A glutamate stands out from a helix of the DUF4224 domain-containing protein, at the edge of a patch rich in leucines. This protein is the target, and the binder is a nanobody (VHH) that covers both the acidic edge and the hydrophobic patch.

Target sequence: MGLVLSRVELKELTGCARRASQRQHLDALGIPYRVKADGWPVVLRQAAIEALGGDAANDAHNEEASIDMGFLDS

Starting nanobody: QWQLVESGGGLVQAGGSLRLSCTASGFTFSTRLMGWYRQTAGNEREWVAFIFGSESTFYADSVKGRFTISRDNAKNTVYLQMNSLKPEDTAVYYCAAIDTSGPAERHWGQGTPVTVSS

In silico complex, binder last:
Amino acid sequence: MGLVLSRVELKELTGCARRASQRQHLDALGIPYRVKADGWPVVLRQAAIEALGGDAANDAHNEEASIDMGFLDS
Amino acid sequence: QWQLVESGGGLVQAGGSLRLSCTASGFTFSTRLMGWYRQTAGNEREWVAFIFGSESTFYADSVKGRFTISRDNAKNTVYLQMNSLKPEDTAVYYCAAIDTSGPAERHWGQGTPVTVSS
């Protein structure tokens, strides 16, 4: 078990096999990620947990993580 | 239409165990991200665990080491084995099928109540 999601977990999470499509869907899900030199996204397990487990779309408690963090990364 | 039916809830003493079940229909279960959430009166639903189609699992810190999520794809069923139960685990437990094809959306079951008496 690693600190980041595996490629299988990323494919399941995004529904996409191609790295560009995975990145697009991670953007749509509001999940922060980094991109490796080969184009594959890298997602922390904790980031996936916070985005999905806390679902900001359901309640205000978790809405902040999906909106402000991405915007503040300037 | 996606349907989820939870069962297995009930009254249990602190330190006891329960196994919740959730049977799914209306979608391809074997590849679906599934989860368990719980809710106490007057509070928002709290995430408990996720399981991927590959059976990778994720847990909230409050339940790690005590709860185990699992799935049986032949029965279209996801389970939550809850051990070492505490009064704080008292809640209505909801099964969810998580659709991530766009913004994350959850399809909920009806919920199964769990009461842990001290």

Every structure and effect described here is computed rather than measured. Residues are numbered sequentially along each chain, not by an antibody scheme.

At the start, the binder's CDR2 meets that glutamate, target Glu12, through hydrogen bonds from Gly53 and Ser54. Binder Phe52 lies against target Glu9, Glu12 and Leu13, while binder Tyr37, Trp47, Phe50 and Phe58 line the target helix that runs through Arg45, Ile49 and Leu52. CDR3 contributes Thr100 and Arg106. Each step applies substitutions to the running best, initially this design.

The first step is T100Y, and in this variant the binder's predicted hold on the target is weaker. Binder Thr100 hydrogen-bonds to the backbone of target Leu13 and nestles against Leu13 and Leu29. With tyrosine, the binder cannot be placed reliably. A plausible reading is that the ring carries its hydroxyl too far out to replace that of threonine.

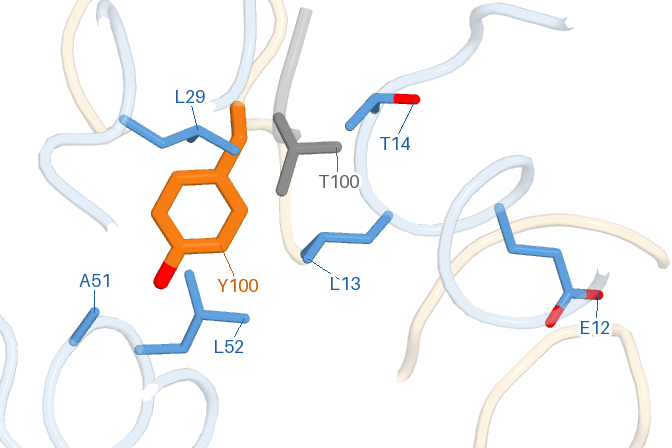
T100Y is laid onto the earlier pose, with the old side chain gray, the new one orange and target residues, including Leu13 and Leu29, blue. Each close-up shows one of several predicted models, with close polar atoms joined by dashes; the text follows the consensus of the predictions, so the two can differ.

With S54T/T100V in place, the binder is predicted to underperform the running best. Valine has the shape of binder Thr100 but lacks its hydroxyl, while threonine adds a methyl group where binder Ser54 bonds to target Glu12. No dependable complex emerges, and either of these conservative substitutions could be responsible.

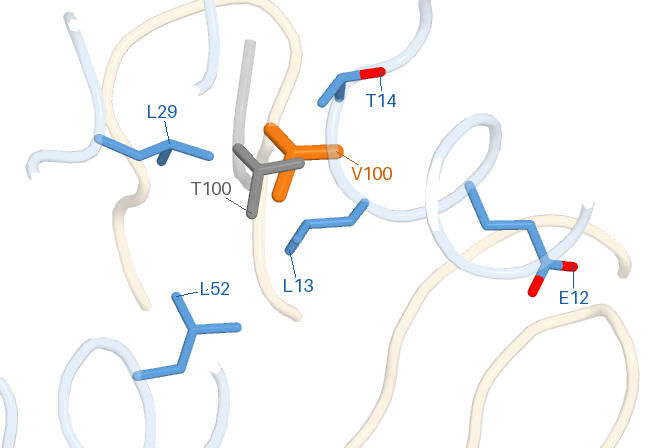
T100V is overlaid on the earlier pose near target Leu13, Thr14 and Leu29.

G53P, compared with the running best, is predicted to enhance affinity for the target. Proline has no backbone NH to donate, and the hydrogen bond from binder Gly53 to target Glu12 gives way to packing against the same residue. Binder Leu33 also comes to rest on target Leu13. Since proline restricts a backbone that glycine leaves flexible, it may hold CDR2 in a useful shape. G53P is carried forward.

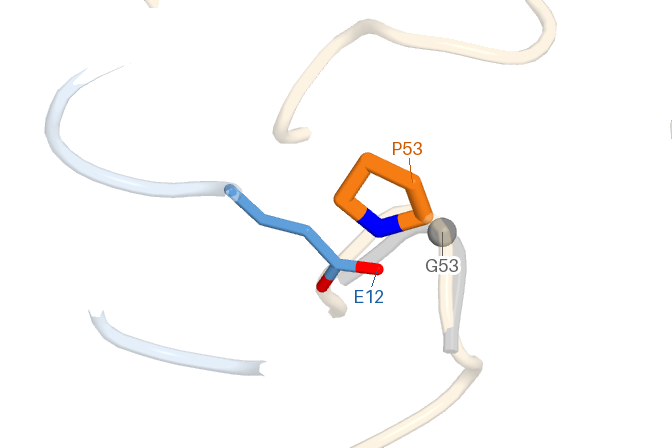
G53P is shown beside target Glu12.

Following F58W, the target is expected to be bound far worse than by the running best. Binder Phe58 sits against target Leu5, Arg45 and Ile49, and tryptophan trades the Arg45 contact for Glu9 and Ala48. The whole binder shifts, gaining contacts with target Leu52 and Gly53 but losing those of its Leu33, Phe52 and Pro53 with target Leu13, Glu9 and Glu12, respectively. The larger ring seems to fit only by displacing its neighbours.

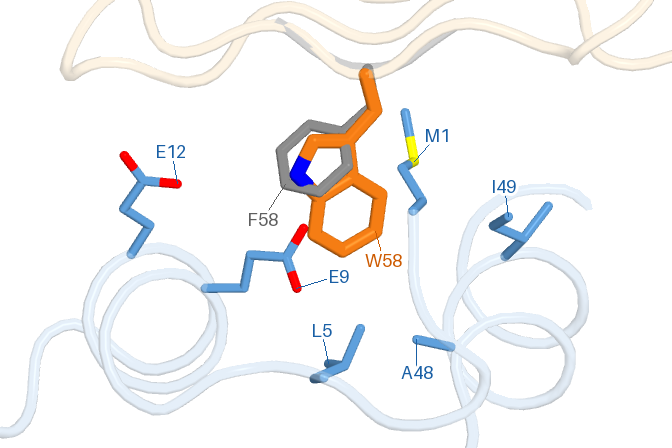
F58W appears with the old binder laid onto the new pose, near target Leu5, Glu9, Ala48 and Ile49.

In the F50Y/S54K variant, the modelled hold on the target is far weaker. Binder Phe50 rests on target Leu52, where an added hydroxyl could be costly to bury, and lysine puts a long chain in place of the compact serine bonded to target Glu12. The variant's position is too uncertain to show which matters more.

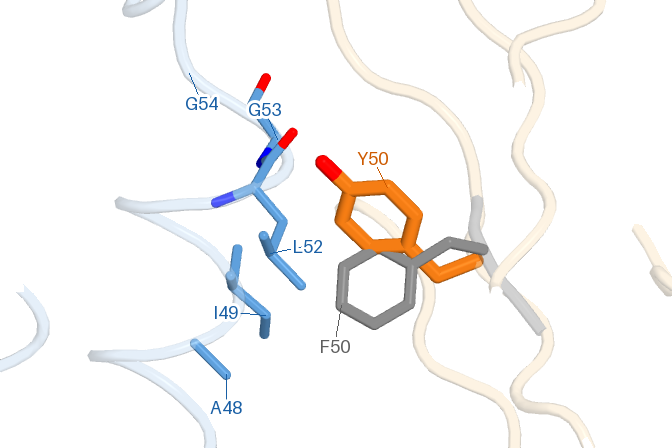
F50Y is set onto the earlier pose by target Ile49, Leu52 and Gly53.

With P103G/A104I in place, the binder is predicted to outbind the running best. Binder Ala104 only grazes the target, whereas isoleucine reaches far enough to pack against target Ala51 and Leu52. Binder position 103 stays marginal. Binder Arg106 gains hydrogen bonds to the backbone of target Ala51 and Leu52, although binder Leu33 leaves target Leu13. Better filling of the hydrophobic patch is a likely reason, but glycine may also help the loop adjust. Both substitutions are kept.

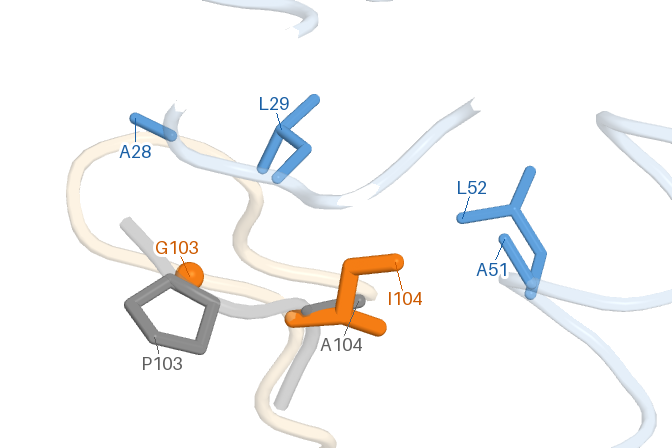
P103G/A104I is shown with target Ala28, Leu29, Ala51 and Leu52.

F52W, compared with the running best, is predicted to reduce affinity sharply. Binder Phe52 now contacts target Glu9 and Glu12. Tryptophan keeps these and adds target Leu5, Leu13 and Leu52, and binder Leu33 reaches that same Leu52. The contacts do not explain the loss, a reminder that touching more of the target need not mean fitting it better.

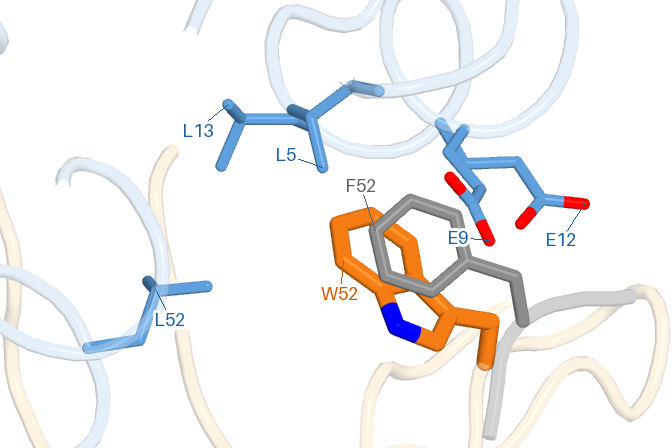
F52W is shown among target Leu5, Glu9, Glu12, Leu13 and Leu52.

Following P53R, the computed binding is far worse than that of the running best. Arginine keeps the packing against target Glu12 and restores a backbone hydrogen bond to it, but forms no salt bridge despite its charge. Glycine and arginine both offer that hydrogen bond and both trail proline, which suggests that loop shape counts for more here.

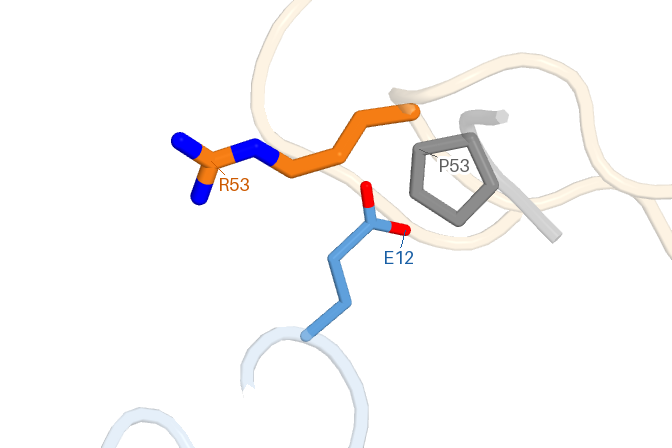
P53R is shown next to target Glu12.

In the S101P variant, the binder's predicted grip is weaker. Binder Ser101 merely brushes target His25, and proline makes no lasting contact. Next door, however, binder Thr100 loses its backbone hydrogen bond to His25. The proline ring probably constrains this part of CDR3 into a less suitable conformation.

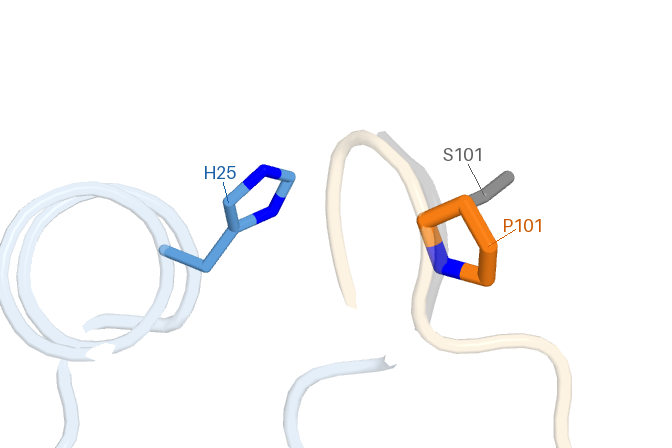
S101P is shown near target His25.

With T57S/F58D/T100I/R106Y in place, the binder is expected to fall short of the running best. In a shifted pose, binder Asp58 forms a salt bridge with target Arg45, while Ser57 lacks the backbone hydrogen bond that Thr57 makes to that arginine. Binder Ile100 lies against target Leu13, Thr14 and Leu29 without threonine's hydrogen bonds. Binder Tyr106 still bonds to the backbone of target Leu52 but gives up the salt bridge to target Asp59. The polar losses may outweigh the gain, though no substitution can be judged separately.

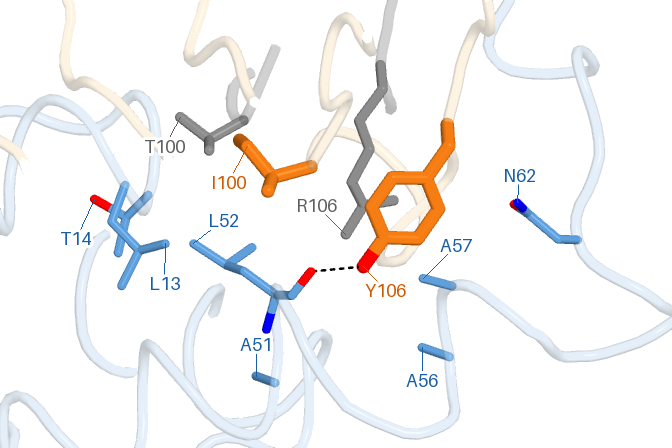
T100I and R106Y are shown with target Leu13, Thr14, Leu52 and Ala57.

F52H/P53H is predicted to reduce affinity greatly relative to the running best. Binder Phe52 and Pro53 together cover target Glu9 and Glu12, and the histidine pair yields no trustworthy arrangement. Losing a nonpolar ring and a backbone restraint at once may be more than this turn tolerates.

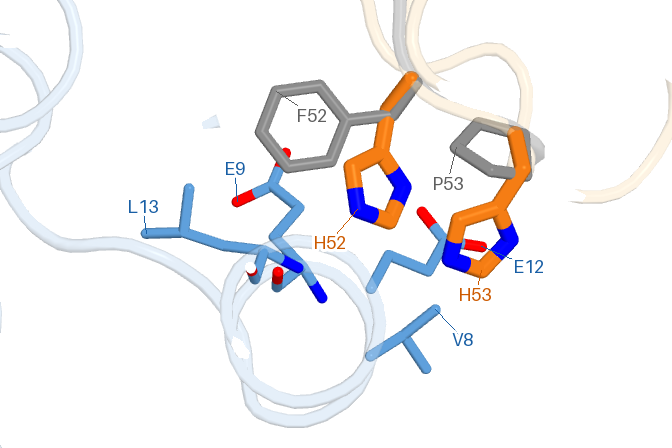
F52H/P53H is laid onto the earlier pose beside target Val8, Glu9, Glu12 and Leu13.

Following F52R/T57D, the target is expected to be bound much less well than by the running best. The charges look complementary, since binder Phe52 lies on target Glu9 and Glu12 and the backbone of binder Thr57 bonds to target Arg45. Yet the variant finds no convincing pose. One possibility is that charge pairing cannot repay the loss of aromatic packing.

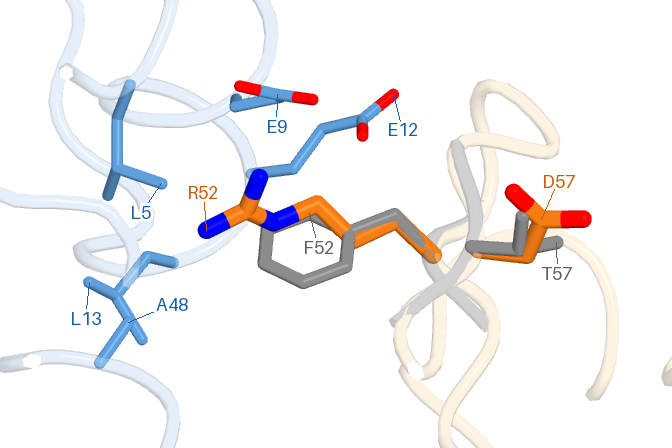
F52R/T57D is overlaid on the earlier pose near target Leu5, Glu9, Glu12 and Ala48.

In the F58M variant, the modelled hold on the target is essentially unchanged. Methionine keeps the packing against target Arg45 and Ile49 but not Leu5. Binder Leu33 regains target Leu13, while binder Thr57 loses its bond to Arg45. An aromatic ring thus seems dispensable here, but with no advantage to the change, the running best retains Phe58.

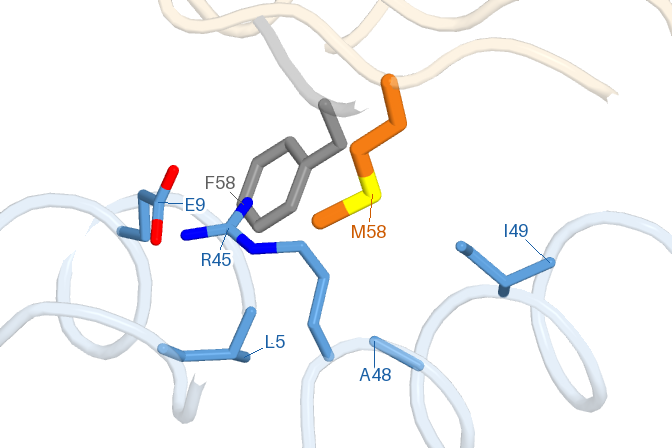
F58M is shown with target Leu5, Arg45 and Ile49.

With E105V in place, the binder is predicted to match the running best. Glutamate and valine alike only skim target Asp59. Binder Arg106 gains a backbone-to-backbone hydrogen bond with target Ala60 and loses its bond to target Ala51, perhaps an even exchange. The running best stays as it is.

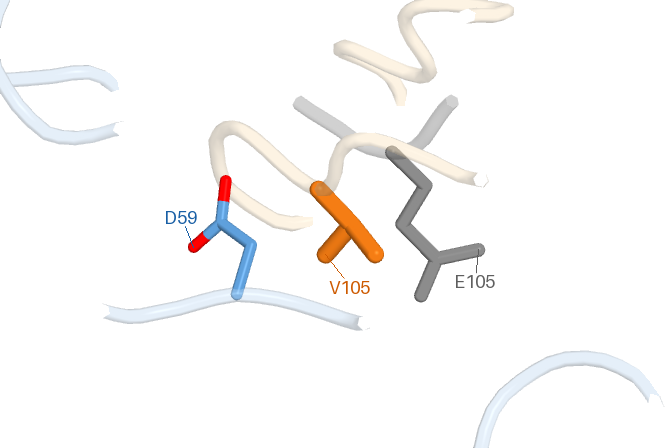
E105V is shown beside target Asp59.

L33I/F52W/F58D/E105V, compared with the running best, is predicted to enhance affinity. Binder Trp52 packs against target Leu5, Glu9 and Leu13, where phenylalanine meets Glu9 and Glu12. Binder Asp58 releases target Leu5, stays against Arg45 and Ile49, and adds a salt bridge to Arg45. In CDR3, Val105 settles on target Ala60 and Ile104 extends to target Leu29, while Ile33 of CDR1 remains peripheral. Binder Thr57 and Arg106 lose their hydrogen bonds to target Arg45 and Ala51, respectively.

On its own, F52W brings a large predicted loss, so its effect appears to depend on its company. Perhaps the smaller residue at binder position 58 leaves room for tryptophan near target Leu5, though no variant isolates that pair. All four substitutions are carried forward.

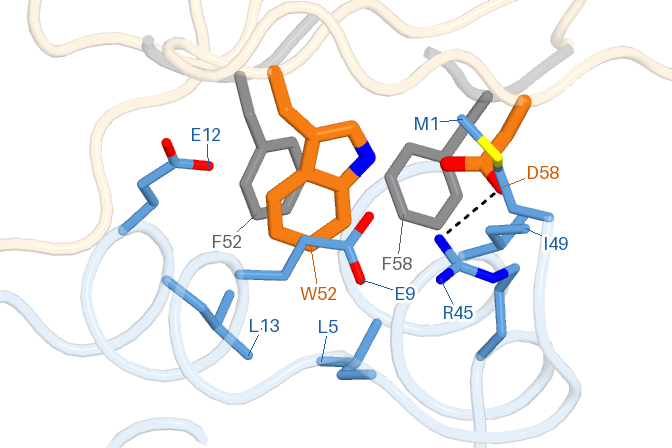
F52W and F58D are shown with target Leu5, Glu9, Leu13, Arg45 and Ile49.

Following S54A, the target is expected to be bound about as well as by the running best. Alanine loses the side-chain hydrogen bond to target Glu12 and keeps the backbone one. The hydroxyl apparently adds little, as often happens where water can serve equally well. The binder keeps Ser54.

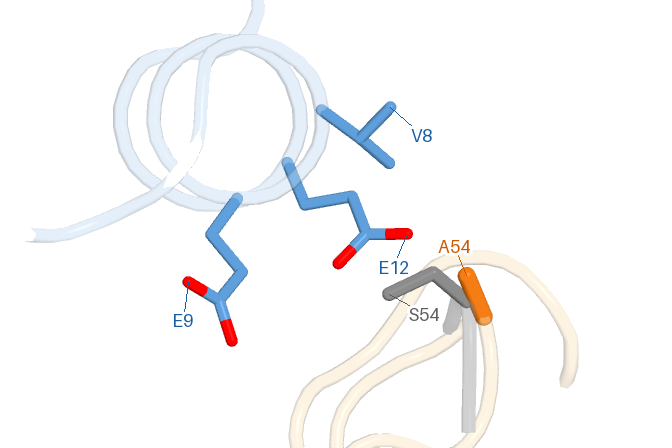
S54A is shown with target Val8, Glu9 and Glu12.

In the S54T variant, the predicted hold on the target is far weaker. Threonine also keeps only the backbone hydrogen bond to target Glu12, but it additionally presses against Val8 and Glu12 on that helix. Because alanine does without the side-chain bond at no evident cost, the likelier problem is the bulk of a branched residue in a tight space.

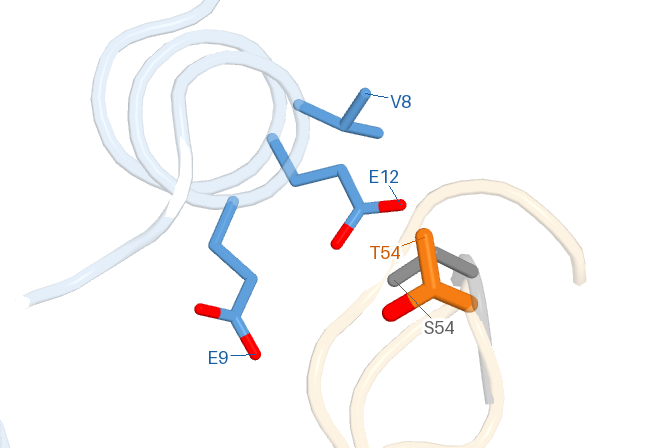
S54T is shown beside target Val8, Glu9 and Glu12.

With I33L/S54K/G103W/I104L in place, the binder is predicted to fall far below the running best. Binder Ile33 and Gly103 make only glancing contact, but Ile104 is seated among target Leu29, Ile31, Ala51, Leu52 and Ala57, with its backbone bonded to that of target Asn58. The variant has no reliable placement. Crowding at binder position 54, a bulky ring at 103 and altered branching at 104 could each contribute.

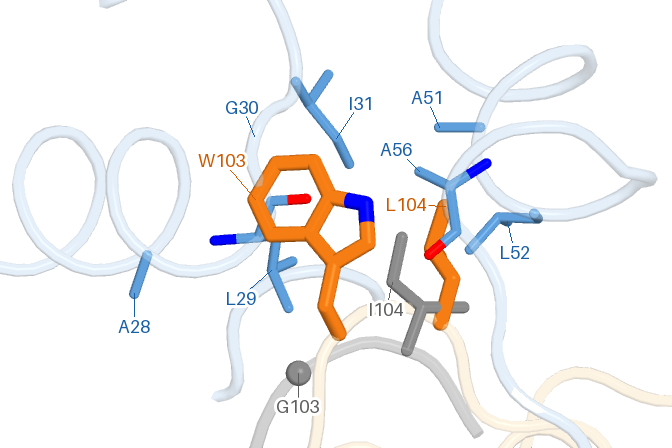
G103W and I104L are laid onto the earlier pose near target Leu29, Ile31, Ala51 and Leu52.

W52P/D58S, compared with the running best, is predicted to reduce affinity severely. It removes both the ring that covers target Leu5, Glu9 and Leu13 and the charge that pairs with target Arg45. The resulting complex is too uncertain to interpret, and either loss, or backbone strain from proline, could be the cause.

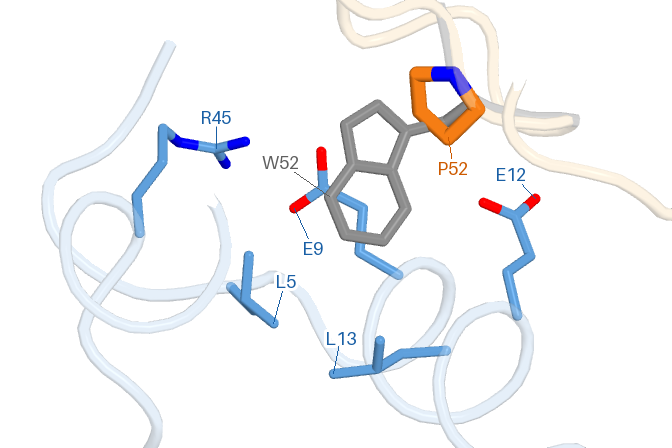
W52P is set onto the earlier pose by target Leu5, Glu9, Glu12 and Leu13.

The best design overall is L33I/F52W/G53P/F58D/P103G/A104I/E105V. It has a confidently modelled interface and is predicted to bind far better than the start.

Final sequence: QWQLVESGGGLVQAGGSLRLSCTASGFTFSTRIMGWYRQTAGNEREWVAFIWPSESTDYADSVKGRFTISRDNAKNTVYLQMNSLKPEDTAVYYCAAIDTSGGIVRHWGQGTPVTVSS

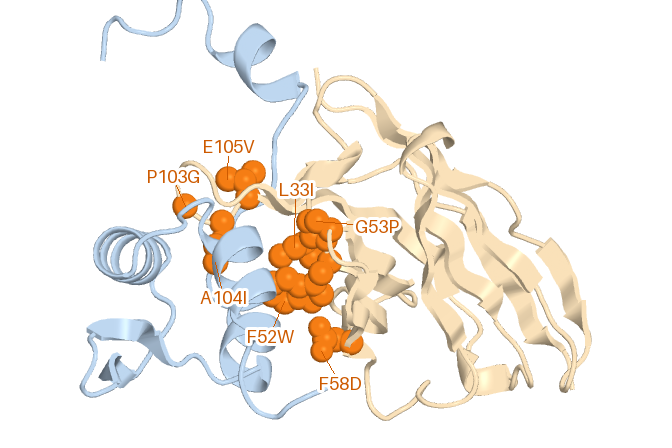
The whole final complex is shown with the target pale blue, the binder pale orange and the side chains that differ from the start as orange spheres.

Against the target helix bearing Glu9 and Glu12, the predictions favor a closely fitted CDR2, with an aromatic residue at binder position 52, proline at 53 and a small serine or alanine at 54. At binder position 58, phenylalanine or methionine serves alongside Phe52. The best design instead combines Trp52 with Asp58, which pairs with target Arg45, but these are favored only as part of a group of substitutions.

In CDR3, the predictions favor Thr100 for its mix of hydrogen bonding and packing, and Gly103 together with Ile104, whose hydrophobic side chain sits between target Leu29 and Leu52. The best design also keeps binder Arg106 paired with target Asp59, and binder Tyr37, Trp47 and Phe50 around target Ile49 and Leu52, although their separate contributions are untested.

The substitutions to avoid on this evidence are branched or long side chains at binder position 54, arginine at 53, tryptophan at 58, tyrosine at 100, proline at 101, and tryptophan at 52 as a lone change. No variant that adds a positive charge near the target's glutamates improves predicted binding, so that edge appears to ask for a matching shape more than an opposite charge.